Q: The target is an NADP-binding protein from Dacrymycetaceae: MGQALSELFPPKPKWTVDQIPDLSGKVAIVTVGNTGIGKATCKHLLLHNAKVYMASRSPERAEAAIADLKTITKKDDIHFIKLDLADLENVKASAAEFQSKEKELHMLYNNAGVMSCPMDMLTTQGFDLQFGTNAIGHAYFTKLLIPTLLETAKTTPGGMVRVINTSSGGHVGAPKSGILWETLKDGPERNKKLSRTSAYFQSKWANVIFSNELARRYGDQGVVSTSLNPGAIDTELARYIPKWAAPLMILFKLLLSPADPNGAMTQLYAGTAPETASANGKYFIPWAREGLPRKDTDNEGAEKKLWDYIDEVTAGI

The starting minibinder is: SHSSGSDEEARQKLIKILEAIMKLLDDLIDFDDKYGGGDLSEALIKFFFIMNIRVTMLKFAVKN

Here is the predicted structure of the unmutated complex.
């Protein structure tokens, strides 16, 4: 009961976003979805002088978020790159665009994600939308950026080149085998063996084992790869709440923690704290502390298989 | 003797509380679909999903 209960009802944090070191001269990418966690992450990186790339699907929403962040932080060094994690051709184009603008990458926050997607939704290349977006898209984006991460590590000692892979407490509910490989592309096995819940859980399990394999391959070359549970975070799920629903929606939101700072805190800890520079291959839990993922994620065979699967499905992109 | 009776009882009670919240959300989704035009269904489904994550963590509470 110990860790699971403390993830649901975390102790008071011992590290907060005010303890982020000065990030002058550091370059970060944050993949941003609909939950507000990515925007909060960008905010605190900017406040500590990082150069920030907001990587997200919608130029219009990103432009608005960037304008707001510039106002709030009084910092201007935030930039947009279009990234559609559900389209592997766009993932490739986005990595190339970043590399045309920057020679260095110190922090990659693989933060974006989708959850509770209808099972009939697929990526452009025909993958389950949740696995395709959360796991395949992020893995491909990261692998394309590995040369930049490694080059940066040559001139950035002390474990400050980091890849931070957001998982979920829900990864513990992934299939017994971790991933049901036959369910990843469209077909009858998906609908028979998988629900939108288990599809999400296996994508988040995959986030953990991708982090572990990255850590194993590149830790000796100065790249620190970690994964985390961000906690149960209040997301921007509805634009309009009719008056009849407002009291109930307010009550339900009291069961959640805010995106800023809580939702961003654990990944910012993993990505910026001097004490996490040695945390290669580790998993973090709310708030800003080390924990353990599901025991079977410590599995070199499965870790290598996912890595090789990503190579296979992206070979023709 | 080693006993986890009160800890296990608390865990089971918390699971039941969260499952009751999920049932309420299901009923509200049905109400919104029938009478509210469906404007809240995405938000209510996401809340349900978050509660399901919490229940899952409690049900899979194993040694770490």
């Amino acid at each position: 009961m110990g860790q699971a209960l403390s993830e649901l009802f975390p102790p008071k944090p011992k590290w907060t976003v005010d303890q982020i070191p000065d990030l002058s001269g550091k370059v970060a990418i944050v993949t941003v979805g609909n939950t507000g966690i990515g925007k909060a992450t960008c905010k605190h990186l900017l406040l500590h002088n990082a150069k920030v790339y907001m990587a997200s699907r919608s130029p219009e929403r990103a432009e608005a978020a960037i304008a707001d962040l510039k106002t709030i932080t009084k910092k201007d060094d935030i930039h947009f790159i279009k990234l559609d994690l559900a389209d592997l051709e766009n993932v490739k184009a986005s990595a190339a665009e970043f590399q045309s603008k920057e020679k260095e990458l110190h922090m990659l926050y693989n933060n974006a994600g989708v959850m509770s997607c209808p099972m009939d939704m697929l990526t452009t290349q025909g993958f389950d939308l949740q696995f395709g977006t959360n796991a395949i898209g992020h893995a491909y984006f990261t692998k394309l950026l590995i040369p930049t991460l490694l080059e940066t590590a040559k001139t950035t000692p002390g474990g400050m080149v980091r890849v931070i892979n957001t998982s979920s407490g829900g990864h513990v509910g992934a299939p017994k085998s971790g991933i049901l490989w036959e369910t990843l592309k469209d077909g009858p096995e998906r609908n028979k063996k998988l629900s939108r819940t288990s599809a999400y859980f296996q994508s988040k399990w995959a986030n953990v084992i991708f982090s572990n394999e990255l850590a194993r391959r590149y830790g000796d070359q100065g790249v620190v790869s970690t994964s985390l549970n961000p906690g149960a975070i209040d997301t921007e799920l509805a634009r309009y709440i009719p008056k009849w629903a407002a009291p109930l929606m307010i009550l339900f939101k009291l069961l959640l923690s805010p995106a800023d700072p809580n939702g961003a805190m654990t990944q910012l800890y993993a990505g910026t704290a001097p004490e996490t520079a040695s945390a290669n291959g580790k998993y973090f839990i709310p708030w800003a502390r080390e924990g353990l993922p599901r025991k079977d994620t410590d599995n070199e065979g499965a870790e290598k298989k996912l890595w090789d699967y990503i190579d296979e499905v992206t070979a023709g992109i | 003797s080693h006993s986890s009776g009160s800890d296990e009882e608390a865990r089971q009670k918390l699971i039941k509380i969260l499952e009751a919240i999920m049932k309420l959300l299901d009923d509200l989704i049905d109400f919104d679909d029938k009478y509210g035009g469906g404007d809240l269904s995405e938000a209510l489904i996401k809340f349900f999903f978050i509660m399901n994550i919490r229940v899952t963590m409690l049900k899979f509470a194993v040694k770490n």

A: Every structure and outcome here reflects a computer prediction of the interface rather than a laboratory measurement.

Q: What does Phe49Trp, in the binder's second helix, do?

A: Predicted binding stays about the same, so the starting design remains the current lead. Either ring rests against the target's Met115, Ser116, Thr197 and Tyr200. The pose shifts, however, and the first helix gains contacts with target Arg196 and Thr197 while leaving Phe9 and Phe252. These gains and losses may cancel.

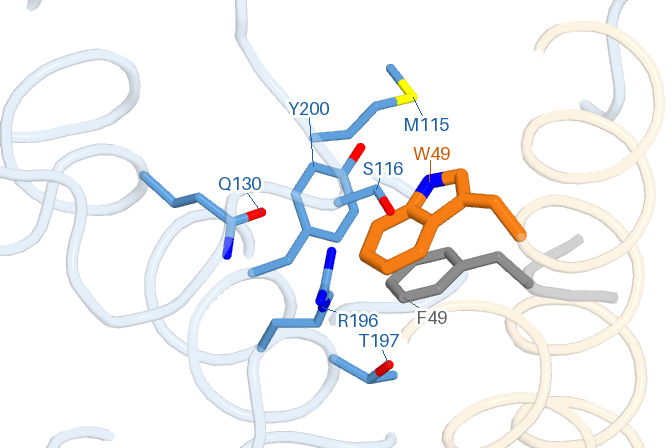
Phe49Trp, with the old side chain gray, the new one orange and target residues blue, including Met115, Ser116, Thr197 and Tyr200. In every panel, a dashed line is a polar contact in that particular model; some don't hold up in repeat predictions, and the text doesn't count them.

Q: What about Val62Ala, near the end of that helix?

A: It is predicted to improve binding and joins the current lead. Neither side chain has a stable contact with the target, so the effect is probably indirect. Elsewhere, binder Ile21 reaches target Phe252, binder Phe60 trades target Gly173 for Arg294, and binder Leu40 leaves target Ala245.

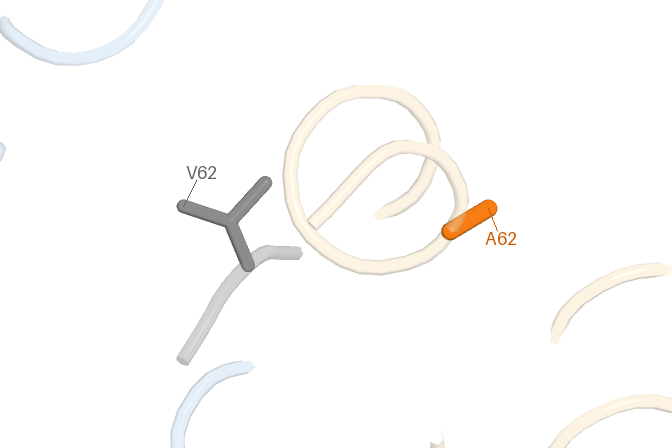
Val62Ala, with the old binder overlaid on the new pose and no target residue near enough to draw.

Q: How do Glu42Lys, Asn52Arg and Phe60Gln fare together in the second helix?

A: This step is predicted to improve binding, and all three swaps carry forward. Position 42 stays off the interface. The longer Arg52 lies against target Thr197, which asparagine only grazes, while Gln60 keeps target Val172 but gives up Arg294. Binder Ile29 and Asp33 now engage target Arg196, the latter through a salt bridge, as first-helix contacts with target Phe9 and Phe252 drop away. No single swap can take the credit.

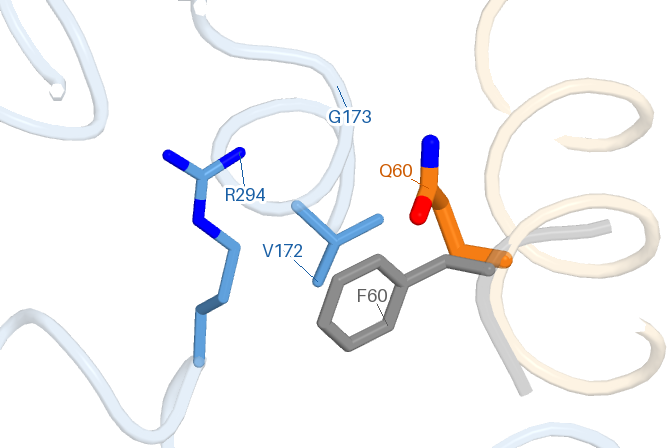
Phe60Gln beside target Val172, Gly173 and Arg294.

Q: And Thr56Glu, in the same helix?

A: It makes little difference to predicted binding and is not kept. Glutamate retains threonine's contact with target Phe201 and extends to Gly173, but the added reach brings no evident benefit.

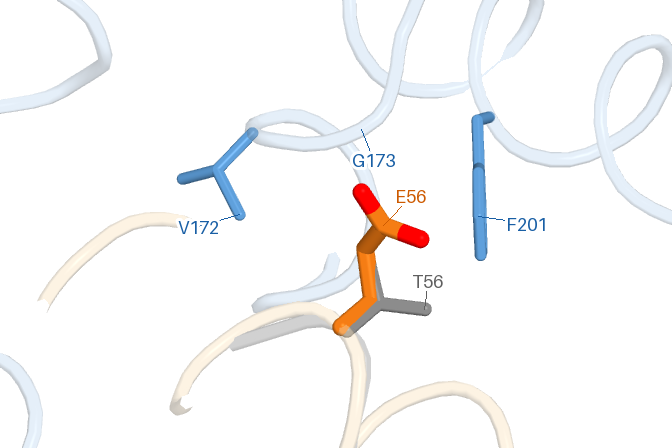
Thr56Glu with target Val172, Gly173 and Phe201.

Q: What happens with Leu44Met, earlier in that helix?

A: Modelled binding holds level, and the current lead stands. Flexible methionine settles against target Leu248, which leucine only brushes. A closer hydrophobic contact here seems to count for little.

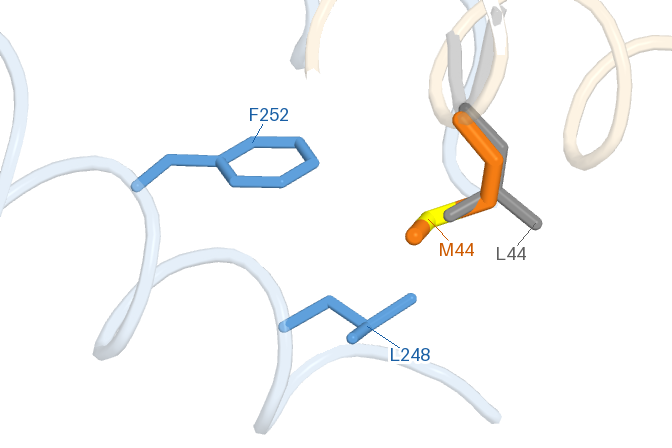
Leu44Met near target Leu248 and Phe252.

Q: How about Met57Tyr, also in the second helix?

A: It is predicted to impair binding severely and is dropped. Methionine fits against target Glu7, Leu8 and Gly169. Tyrosine keeps those, adds Ala4 and Val172, and hydrogen-bonds to Glu7. Yet binder Ile50, Ile53 and Thr56 lose their respective contacts with target Ala232, Tyr200 and Phe201. The bulky, rigid ring may keep the rest of the helix from seating as it does with methionine.

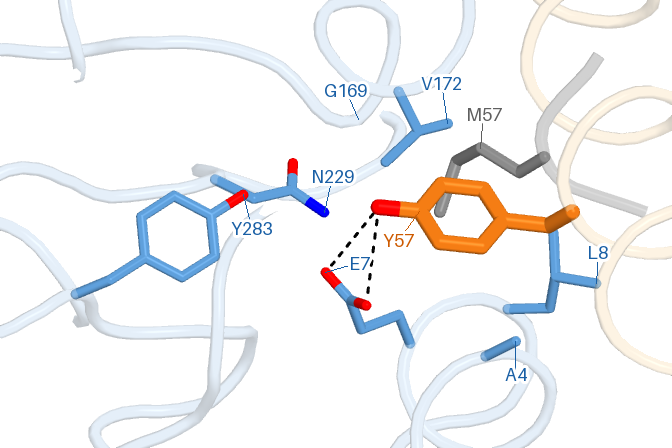
Met57Tyr among target Ala4, Glu7, Leu8, Gly169 and Val172.

Q: What comes of Asp27Asn in the first helix, with Thr56Glu and Lys59Tyr in the second?

A: Together they are predicted to improve binding, and this becomes the current lead. Positions 27 and 59 have no lasting target contact before or after. Glu56 again adds target Gly173 alongside Phe201, while binder Ile53 loses that phenylalanine. Since Thr56Glu alone is neutral, the gain seems to need at least one of the other swaps, though the contacts do not show why.

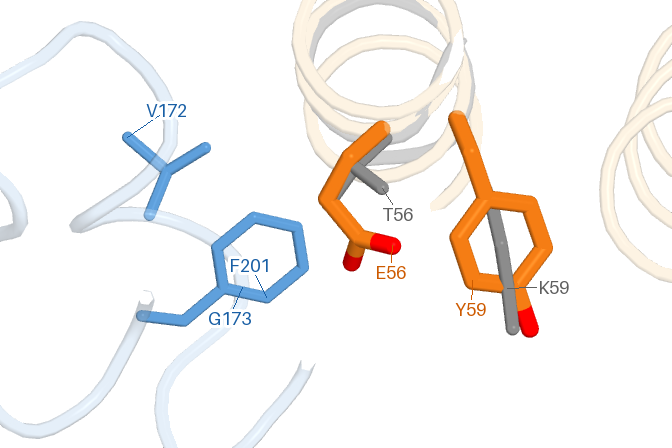
Thr56Glu and Lys59Tyr, with target Val172, Gly173 and Phe201.

Q: What does Leu40Tyr do, near the start of the second helix?

A: Predicted binding is essentially unchanged, so leucine stays. Both side chains lean on target Pro242, and the larger ring and its hydroxyl find no new partner.

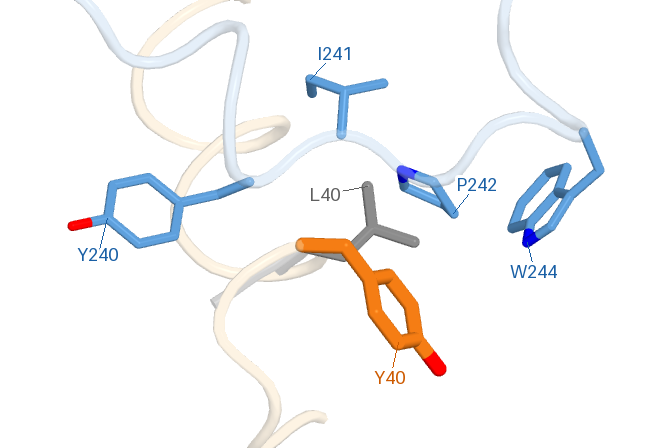
Leu40Tyr beside target Tyr240, Ile241, Pro242 and Trp244.

Q: And Ile45Phe, further along?

A: It ties with the current lead in predicted binding and is set aside. Isoleucine skims target Ser116, whereas phenylalanine makes no persistent contact. Other contacts appear, including a salt bridge from binder Asp32 to target Arg196, but binder Ile50 loses target Leu256.

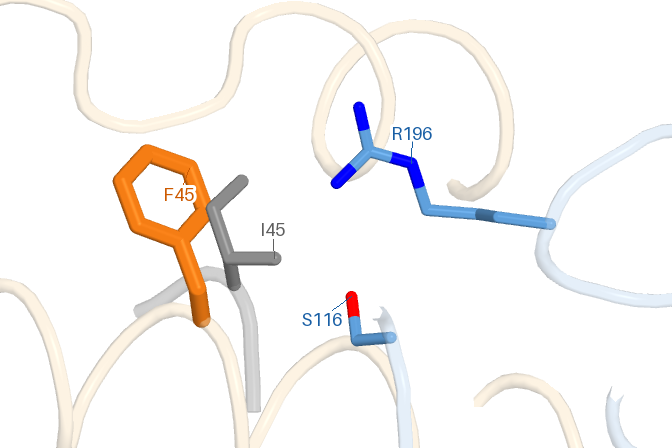
Ile45Phe with target Ser116 and Arg196.

Q: How do Arg52Ser, Arg54Trp and Leu58Met fare as a set in the second helix?

A: They are predicted to impair binding greatly, and none is kept. The short Ser52 only grazes target Thr197 and Phe201, where arginine rests against Thr197. Trp54 keeps target Leu8 and Ala232 and adds Phe9 and Leu255, but loses arginine's hydrogen bond to the Leu8 backbone. Met58 keeps target Leu8 and adds Leu5. Binder Ile50 also parts from target Ala232. The extra hydrophobic contact may not repay what the arginines supply, but no one swap can be blamed.

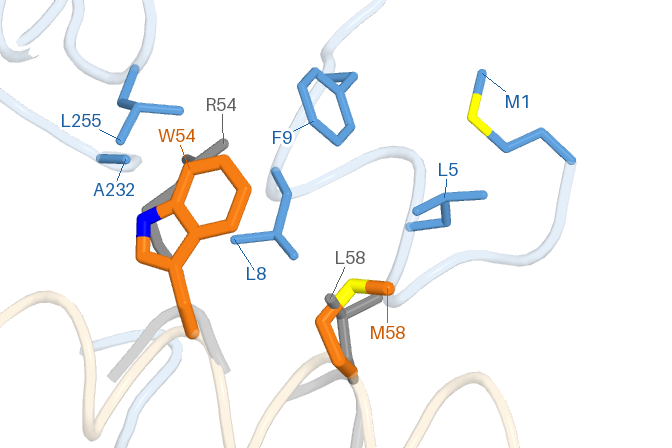
Arg54Trp and Leu58Met among target Leu5, Leu8, Phe9, Ala232 and Leu255.

Q: What about Phe47Tyr, toward the middle of that helix?

A: Binding is predicted to be much the same, and phenylalanine stays. Its ring sits among the target's hydrophobic Leu237, Leu251, Phe252 and Leu255. Tyrosine keeps Phe252, exchanges the others for Met249 and Leu256, and hydrogen-bonds to target Asp234. That polar partner may offset the cost of bringing a hydroxyl into a greasy patch.

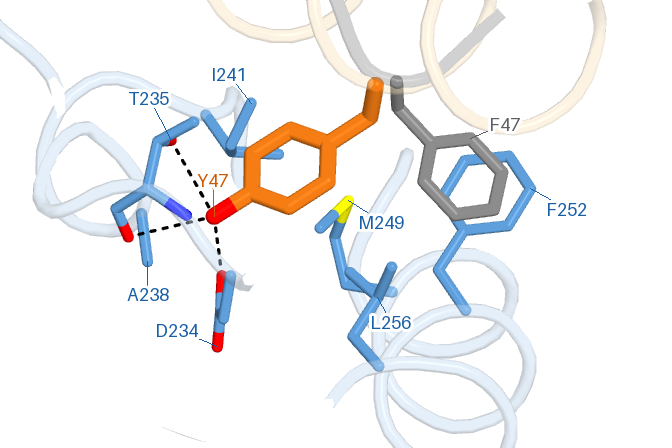
Phe47Tyr with target Asp234, Met249, Phe252 and Leu256.

Q: What does Asp32Leu do in the first helix?

A: This swap is predicted to improve binding and enters the current lead. Aspartate has only a marginal contact with target Arg196, and leucine has no stable one, but the neighbouring binder Asp33 now nestles against that arginine as well as pairing with its charge. Leucine favors helices more than aspartate does, so it may steady this stretch.

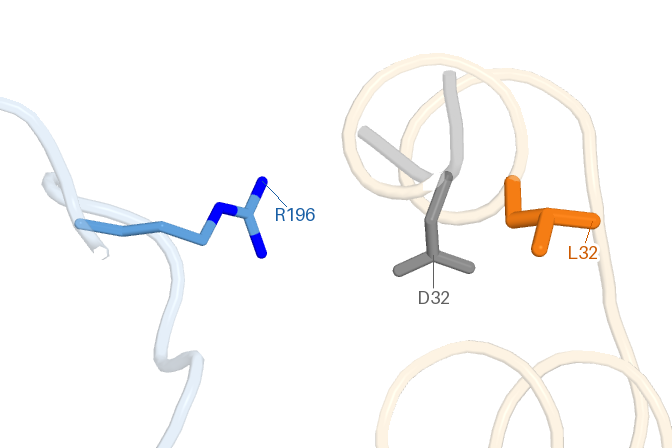
Asp32Leu with target Arg196.

Q: And Asp33Glu in the first helix, with Met51Gln and Gln60Glu in the second?

A: The step leaves predicted binding about where it is, so the current lead holds. Glu33 preserves the salt bridge to target Arg196, and Glu60 meets target Val172 and Gly173 as glutamine does. Polar Gln51 only brushes target Leu255 and Leu256, loosening methionine's contact with Leu255. Binder Arg54 also loses its hydrogen bond to target Leu8, which suggests that bond is not essential.

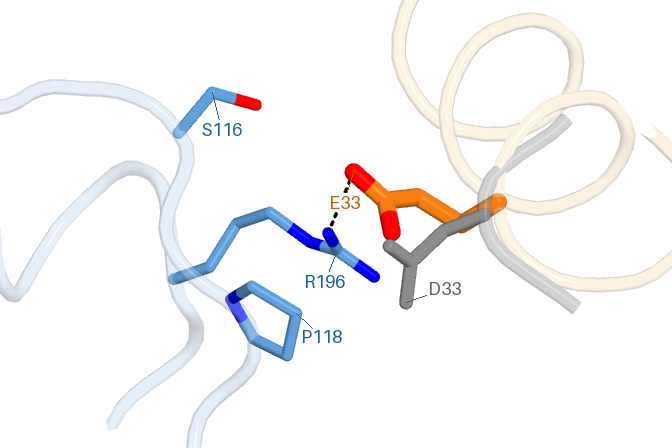
Asp33Glu near target Ser116, Pro118 and Arg196.

Q: How about Asp26Glu in the first helix, with Leu40Phe and Ala62Lys in the second?

A: No real change in binding is predicted, and the swaps are not adopted. Glu26 loses aspartate's hydrogen bond to target Thr197. Phe40 spreads over target Ile241, Pro242, Trp244 and Leu248, whereas leucine by now only skims Tyr240. Lys62 makes fuller contact with target Met1 than alanine does. The added packing may balance the lost bond.

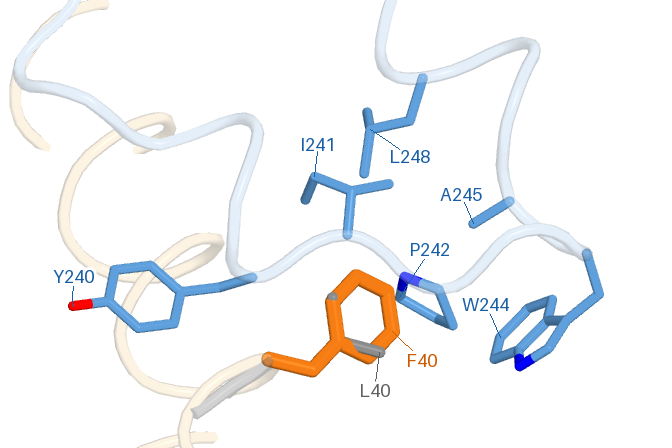
Leu40Phe among target Tyr240, Ile241, Pro242, Trp244 and Leu248.

Q: Which design comes out best overall?

A: The one carrying Asp27Asn, Asp32Leu, Glu42Lys, Asn52Arg, Thr56Glu, Lys59Tyr, Phe60Gln and Val62Ala. It is predicted to bind far better than the start, and its interface is modelled with confidence.

Its sequence is: SHSSGSDEEARQKLIKILEAIMKLLDNLIDFLDKYGGGDLSKALIKFFFIMRIRVEMLYQAAKN

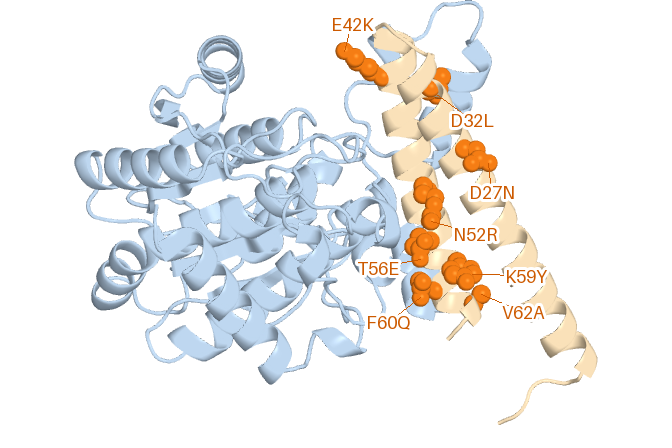
The final complex, with the target pale blue, the binder pale orange and side chains that differ from the start as orange spheres.

Q: So what does this target want from a binder?

A: The predictions favor a second helix with a long hydrophobic face. Aromatic rings suit position 47, by target Phe252, and position 49, by target Met115 and Tyr200. Aliphatic Ile50 and Ile53 cover target Met115, Ala232, Tyr200 and Phe201, while flexible Met57 and its neighbour Leu58 meet target Leu8.

Long polar side chains border that face: Arg52 at target Thr197, Arg54 at target Leu8, and Glu56 and Gln60 near target Gly173. On the first helix, the predictions favor acids, with Asp30 and Asp33 pairing with target Arg196 and Asp26 hydrogen-bonding to target Thr197. They also favor helix-forming Leu32 and Ala62, which hardly contact the target.

They disfavor tyrosine at 57 and the combination of Ser52, Trp54 and Met58. Both add local contacts while separating binder Ile50 from target Ala232. Extra packing at 40 or 44 brings no clear predicted gain, so keeping the whole helix seated appears to matter more than enlarging any one contact.